Target, holo-[acyl-carrier-protein] synthase from Bacillales: MIKGIGLDMIDLERVKQVVEKNPRFIERVLTEKEIKQFEKYEGNRKIEFLAGRFAAKEAYAKANGTGFGKHLSFTDVEILQVEDGRPHVTLPVKSGENVFVSITHTARSAAAQVIIEI

Starting nanobody, numbered sequentially along its chain: EVQLVESGGGLVQPGGSLRLSCAASGFTFRSSWMSWVRQAPGKGLEWVADIGNIRNPKYYVDSVKGRFTISRDNAKKSLYLQMNSLRAEDTAVYYCARLARPSLDGDHFDHRGQGTLVTVSS

This is the structural model for those sequences.
Amino acid sequence: MIKGIGLDMIDLERVKQVVEKNPRFIERVLTEKEIKQFEKYEGNRKIEFLAGRFAAKEAYAKANGTGFGKHLSFTDVEILQVEDGRPHVTLPVKSGENVFVSITHTARSAAAQVIIEI
Amino acid sequence: EVQLVESGGGLVQPGGSLRLSCAASGFTFRSSWMSWVRQAPGKGLEWVADIGNIRNPKYYVDSVKGRFTISRDNAKKSLYLQMNSLRAEDTAVYYCARLARPSLDGDHFDHRGQGTLVTVSS
């Protein structure tokens, strides 16, 4: 049974601009493990990774029904690339929930969808 | 309810030291970026220092670098500012503040305490 669905889309250029103006943005959005994956990329691929994770975390918060704030922060949600190259939501872990994520990019945008199944 | 309660302010001579504390409640402290901001008499708010949640990165306004140290204790849900080599221009009300969630439109504070007065005077 689907508990919730979330979708988010963002402009890559806006992400690039915020990182250039405020390098703290990366540490505010990404977990330690995500930063390790982020650091393996160069150039535009870094921006695509960061934008994809930002969109996916926004989508998670929408699917969860709480948004970000009092009980959920960006770094409480972790999405890691595993052996097969696909992203997986590794945090938070909630008993009885299965969380699915898909992330895609165009030349200008990143988009992500999250489905929470119970 | 989010609450931030500052303490440790007082009167100190130039060259002296104070340690400010902030007790936090009503939110997941360990997941938040926290700041100290200050307001000198008749002036606007000035950002002083930030501390992040991942690896606790620390950032300071240039005027306090080398003199002030921000720190946190996540188990006690507490934020600290160690202020050394205090100067008259450090006289202000000091506020503990929480940075709002990250935004593509830049950073802002979503909560601020009532403040603690620091007076640096002979």
């Amino acid at each position: 049974m689907i508990k919730g669905i979330g979708l988010d889309m963002i402009d890559l250029e806006r992400v690039k601009q915020v990182v250039e103006k405020n390098p703290r943005f990366i540490e505010r959005v990404l977990t330690e493990k995500e930063i390790k994956q982020f650091e393996k990329y160069e150039g535009n691929r870094k921006i695509e990774f960061l934008a994809g994770r930002f969109a996916a975390k926004e989508a998670y918060a929408k699917a969860n029904g709480t948004g970000f704030g009092k009980h959920l922060s960006f770094t409480d949600v972790e999405i890691l690339q595993v052996e097969d190259g696909r992203p997986h939501v590794t945090l938070p872990v909630k008993s009885g929930e299965n969380v699915f994520v898909s992330i895609t990019h165009t030349a200008r945008s990143a988009a992500a969808q999250v489905i929470i199944e119970i | 309810e989010v609450q931030l309660v500052e303490s440790g302010g007082g009167l100190v001579q130039p060259g002296g030291s104070l340690r400010l504390s902030c007790a936090a409640s009503g939110f997941t402290f360990r997941s938040s970026w926290m700041s100290w901001v200050r307001q000198a008499p008749g002036k606007g708010l000035e950002w002083v220092a930030d501390i992040g949640n991942i690896r606790n990165p620390k950032y300071y306004v240039d005027s306090v670098k080398g003199r002030f140290t921000i720190s946190r204790d996540n188990a006690k849900k507490s934020l600290y500012l160690q202020m050394n080599s205090l100067r008259a221009e450090d006289t202000a009300v000091y506020y503990c503040a929480r940075l709002a969630r990250p935004s593509l439109d830049g950073d802002h504070f979503d909560h601020r305490g009532q403040g603690t007065l620091v007076t640096v005077s002979s």

Every structure and outcome here is a computed prediction, and no binding has been measured.

## Design 1: position 101

Q: Binder R101, in CDR3, forms a salt bridge with target E58 and rests against F68 and F74. What does R101→G do?

A: It comes out behind in the prediction, so the starting sequence remains the template, the best design so far. Glycine only grazes target R28. Lost contacts or a looser loop could explain the cost.

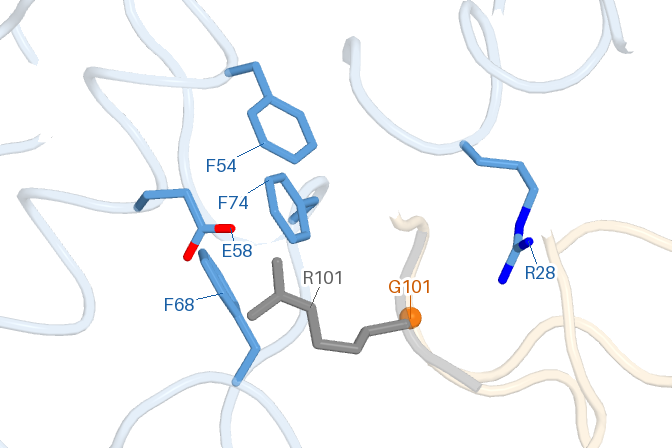
R101→G near target E58, F68 and F74, with the old side chain gray, the new one orange and target residues blue. Dashes in these pictures mark polar contacts in a single prediction; the text counts only contacts that most of the models share.

## Design 2: position 50

Q: Binder D50, in CDR2, makes a salt bridge with target R24. How does D50→W fare?

A: The substitution is predicted to be helpful and enters the template. Tryptophan lies against target R24, while binder S31 loses its hydrogen bond to target D76. An aromatic face may suit this arginine because it offers broad contact without burying an acid.

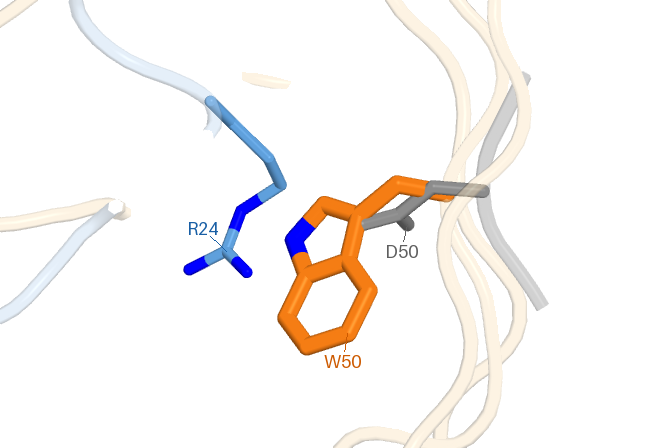
D50→W beside target R24.

## Design 3: CDR1 and position 101

Q: Binder T28 and S31 graze target K70 and S73 respectively, binder S32 has no steady partner, and R101 pairs with target E58 and touches F74. What follows from T28→I, S31→L, S32→Y and R101→P?

A: The predicted effect is positive, and all four are kept. I28 still only grazes target K70, but L31 meets target H71, Y32 hydrogen-bonds to the target backbone at G69 and K70, and P101 covers target F68. The added CDR1 contacts may contribute, though no substitution is isolated.

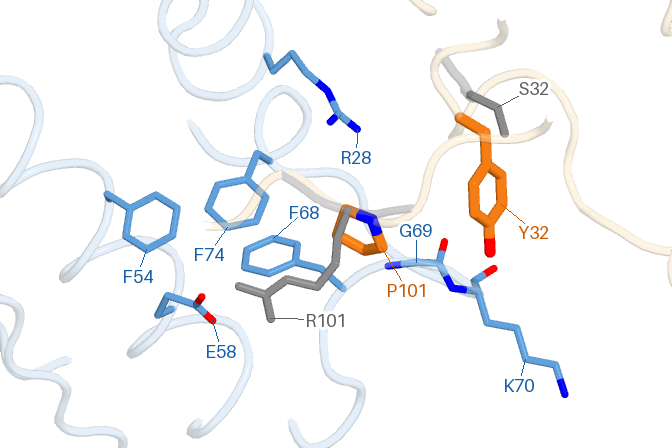
R101→P and S32→Y near target E58, F68, G69 and K70.

## Design 4: position 53

Q: Binder N53 lightly brushes target S73 and T75. Does N53→E matter?

A: It is predicted to be harmless but no real help, so the template stands. Glutamate hydrogen-bonds to both residues, perhaps only repaying the cost of shedding its water.

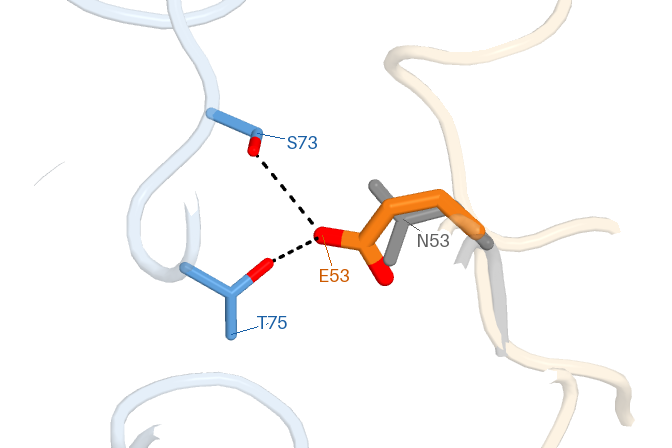
N53→E beside target S73 and T75.

## Design 5: CDR1 and CDR3

Q: Binder L31 and Y32 hold target G69–H71, P102 sits among target F25, R28, V29 and F74, and S103 skims target V18 and F25. What about L31→H, Y32→D, P102→A and S103→D?

A: This design is expected to be a weaker binder and is dropped. The hold on target G69–H71 disappears, A102 keeps only target R28 and F74, and D103 makes little contact. Reduced packing and a charge near hydrophobic residues are plausible causes.

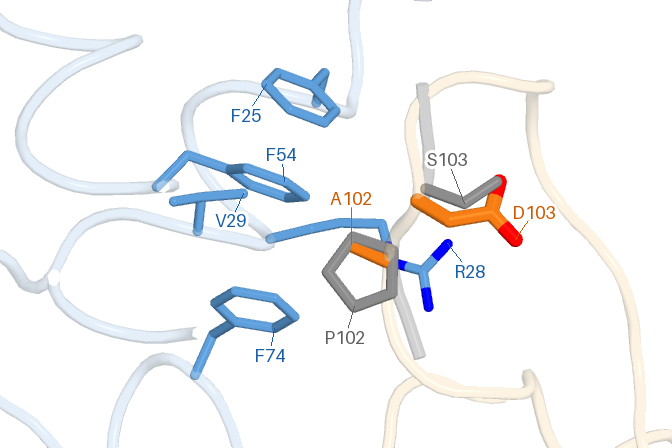
P102→A and S103→D near target F25, V29, F54 and F74.

## Design 6: CDR2 and position 104

Q: Binder I54 grazes target T75, R55 touches target E32, and Y59 lies on target R24 and hydrogen-bonds to E27. Binder L104 nestles among target I10, R14, V15, F25 and F54. How do I54→L, R55→H, Y59→D and L104→W fare?

A: They come out far behind in the prediction, leaving the template unchanged. L54 and H55 lack steady partners, and binder D105 loses its salt bridge to target R14. D59 pairs with target R24 and W104 adds target V18, apparently too little compensation.

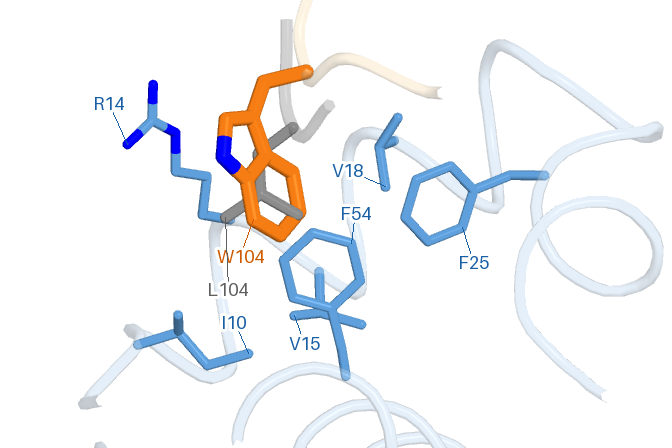
L104→W among target I10, R14, V15, V18, F25 and F54.

## Design 7: positions 59 and 107

Q: Binder Y59 contacts target R24 and E27, while D107 forms salt bridges with target R24 and R28. What do Y59→P and D107→S do?

A: The predicted effect is strongly negative, and neither is kept. Proline still touches target R24 but cannot hydrogen-bond to E27, and serine loses both salt bridges. Either polar loss could be responsible.

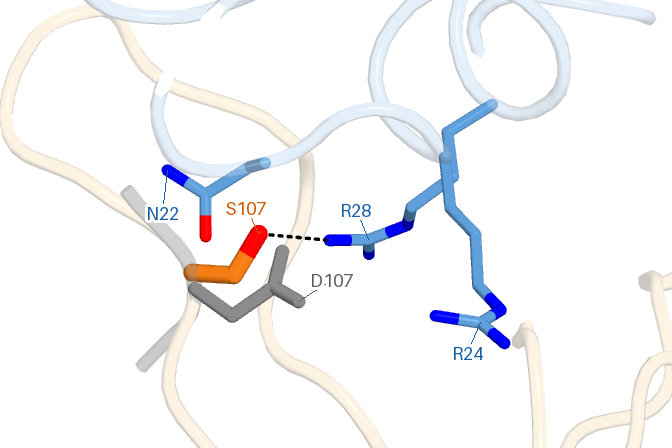
D107→S near target N22, R24 and R28.

## Design 8: all three loops

Q: Binder R30 skims target D76, Y32 bonds to the target backbone, R55 touches target E32, and P102 sits against target F25, R28, V29 and F74. What follows from R30→L, Y32→D, R55→Y and P102→F?

A: A much weaker binder is expected, so the template stays. The nanobody cannot be placed reliably. Phenylalanine might crowd the proline's site, but that is conjecture.

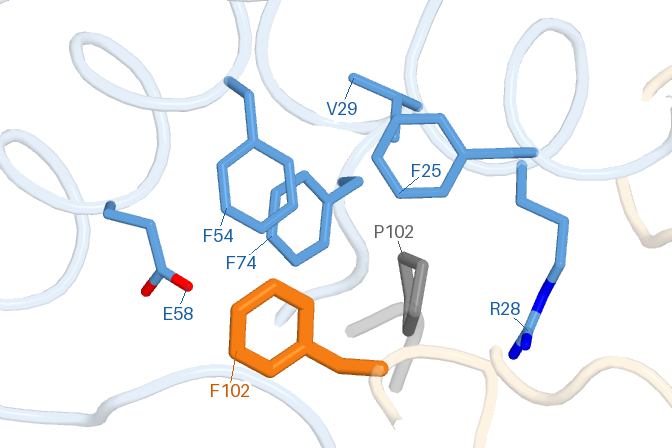
P102→F laid onto the template's pose, near target F25, R28, V29 and F74.

## Design 9: positions 32, 33, 53 and 99

Q: Binder Y32 bonds to target G69 and K70, W33 covers target R24, E27 and R28, N53 brushes target S73 and T75, and L99 touches target R28. What about Y32→Q, W33→E, N53→L and L99→K?

A: The set is predicted to be very harmful and is discarded. No dependable binding arrangement emerges, so contacts cannot assign blame. Replacing two hydrophobic neighbours of target R28 with charges may contribute.

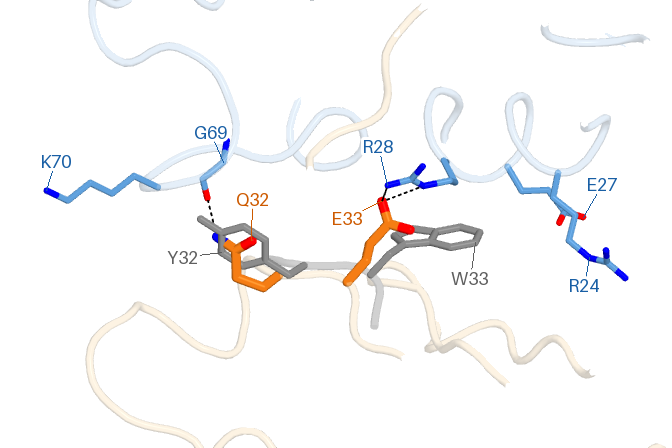
W33→E and Y32→Q with target R24, E27, R28, G69 and K70.

## Design 10: positions 59 and 102

Q: Binder Y59 engages target R24 and E27, and P102 meets target F25, R28, V29 and F74. How do Y59→E and P102→I fare?

A: In the prediction they come out far behind the template, which stands. E59 has no steady contact, possibly repelled by target E27. I102 misses target V29, and binder P101 slips off target F68, suggesting a shifted loop.

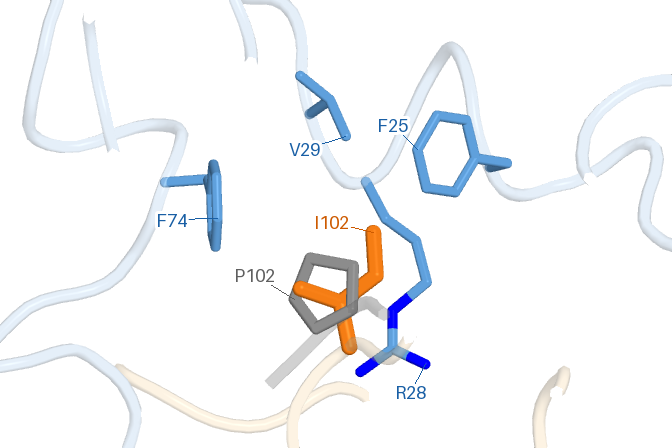
P102→I among target F25, R28, V29 and F74.

## Design 11: position 101 again

Q: Binder P101 rests on target F68. What does P101→G do?

A: The predicted effect is negative, and proline stays. Glycine loses target F68 and only skims R28. As in design 1, this position seems to benefit from a side chain that covers aromatic surface or restrains the loop.

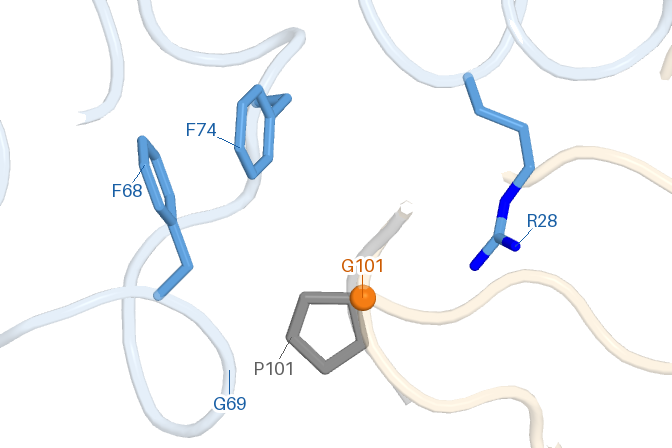
P101→G near target R28, F68, G69 and F74.

## Design 12: positions 54 and 106

Q: Binder I54 grazes target T75, and G106 brushes target V18 and N22. What follows from I54→P and G106→I?

A: This design is expected to be a stronger binder and becomes the template. P54 remains peripheral, while I106 lies against target K21. Binder D105 trades target R14 for K21, and P102 loses target F25. New packing along the lysine or a stiffer CDR2 could explain the gain.

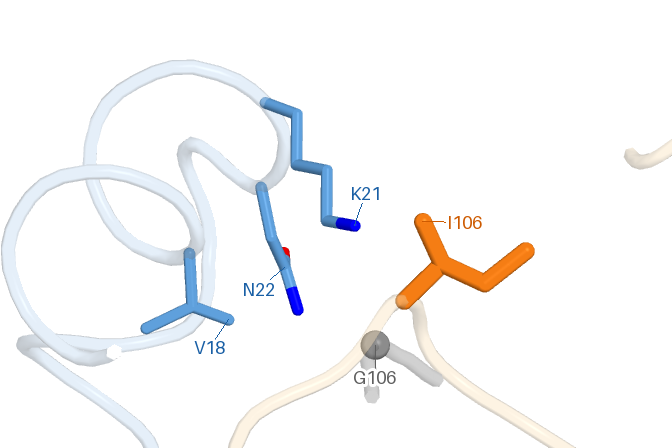
G106→I near target V18, K21 and N22.

## Design 13: position 33

Q: Binder W33 spans target R24, E27 and R28. How does W33→Y fare?

A: It is predicted to be very harmful, so tryptophan stays. The modelled complex becomes unreliable, suggesting that a smaller aromatic ring cannot replace the broad indole.

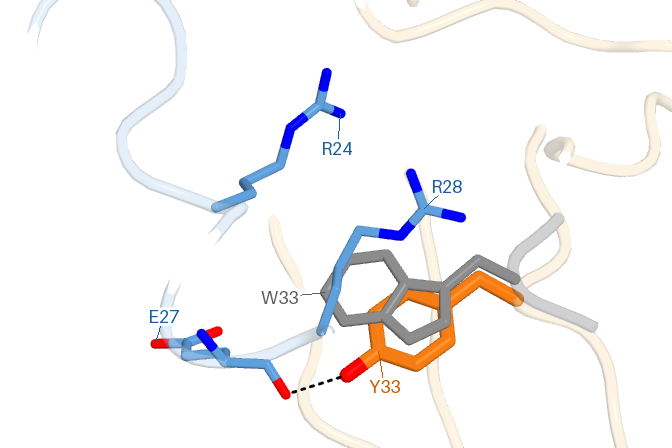
W33→Y with target R24, E27 and R28.

## Design 14: position 99

Q: Binder L99 leans on target R28. What does L99→N do?

A: The predicted effect is strongly negative, and leucine is retained. No trustworthy placement is found. A polar amide may be a poor replacement for nonpolar packing along the arginine.

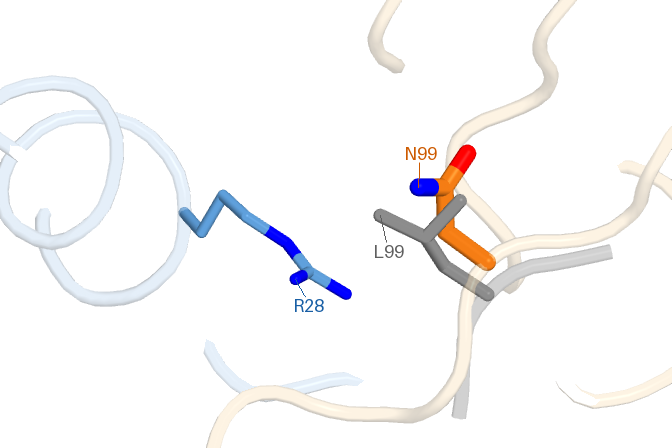
L99→N with target R28.

## Design 15: positions 31 and 101

Q: Binder L31 touches target H71, and P101 covers target F68. What about L31→N with P101→G?

A: The pair comes out far behind in the prediction and is dropped. N31 trades its packing for a hydrogen bond to the backbone of target K70, and glycine again loses target F68. The loss exceeds that in design 11, hinting that L31→N adds a cost, although the templates differ.

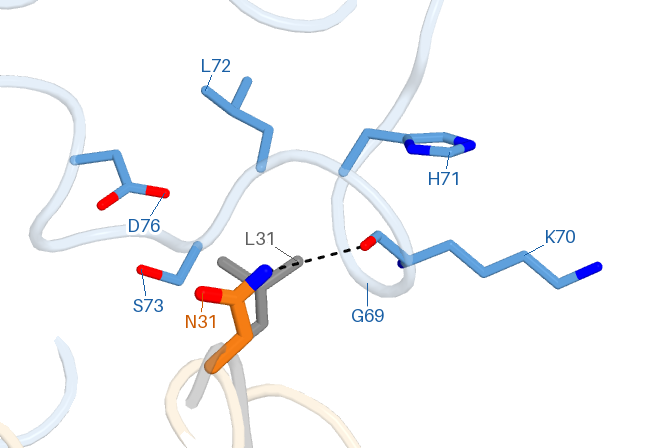
L31→N near target K70, H71, S73 and D76.

## Design 16: position 57 and CDR3

Q: Binder P57 touches target E27, L104 fills the hydrophobic patch around target F25, D105 pairs with target K21, and D107 engages target N22, R24 and R28. How do P57→V, L104→F, D105→W and D107→E fare?

A: A much weaker binder is expected, and the template stands. V57 keeps its contact, F104 exchanges target F25 for V18 and loses a hydrogen bond to R14, and W105 finds no steady partner. E107 keeps both salt bridges but loses target N22. The larger residues may disturb the fit of CDR3.

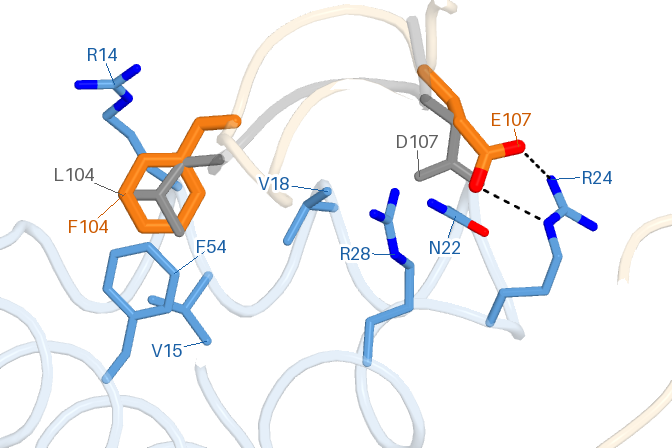
L104→F and D107→E near target R14, V18, N22, R24, R28 and F54.

## What the predictions favor

Design 12 is the best overall and comes out far ahead of the start in the prediction. It carries T28→I, S31→L, S32→Y, D50→W, I54→P, R101→P and G106→I.

Its sequence: EVQLVESGGGLVQPGGSLRLSCAASGFIFRLYWMSWVRQAPGKGLEWVAWIGNPRNPKYYVDSVKGRFTISRDNAKKSLYLQMNSLRAEDTAVYYCARLAPPSLDIDHFDHRGQGTLVTVSS

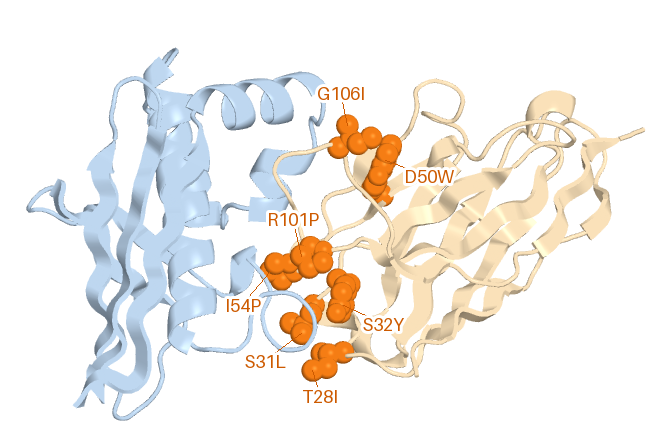
The final complex, with the target pale blue, the binder pale orange and side chains that differ from the start as orange spheres.

The predictions favor a binder that surrounds target R24 and R28. Single substitutions support tryptophan at binder positions 33 and 50 and leucine at 99. They also support proline over glycine at 101, against target F68.

Evidence from combined substitutions is less certain. It favors binder D107 as an acid between the two arginines, Y59 as a ring that also hydrogen-bonds to target E27, and compact P102 and aliphatic L104 on the target's hydrophobic surface. At the edges, it favors binder L31 and Y32 along target G69–H71, and binder D105 and I106 beside target K21.

The predictions argue against glycine at binder position 101, tyrosine at 33 and polar residues at 99, and more tentatively against acids at 32 or 59 and extra bulk at 102 or 104. An added hydrogen bond or salt bridge does not by itself ensure stronger predicted binding.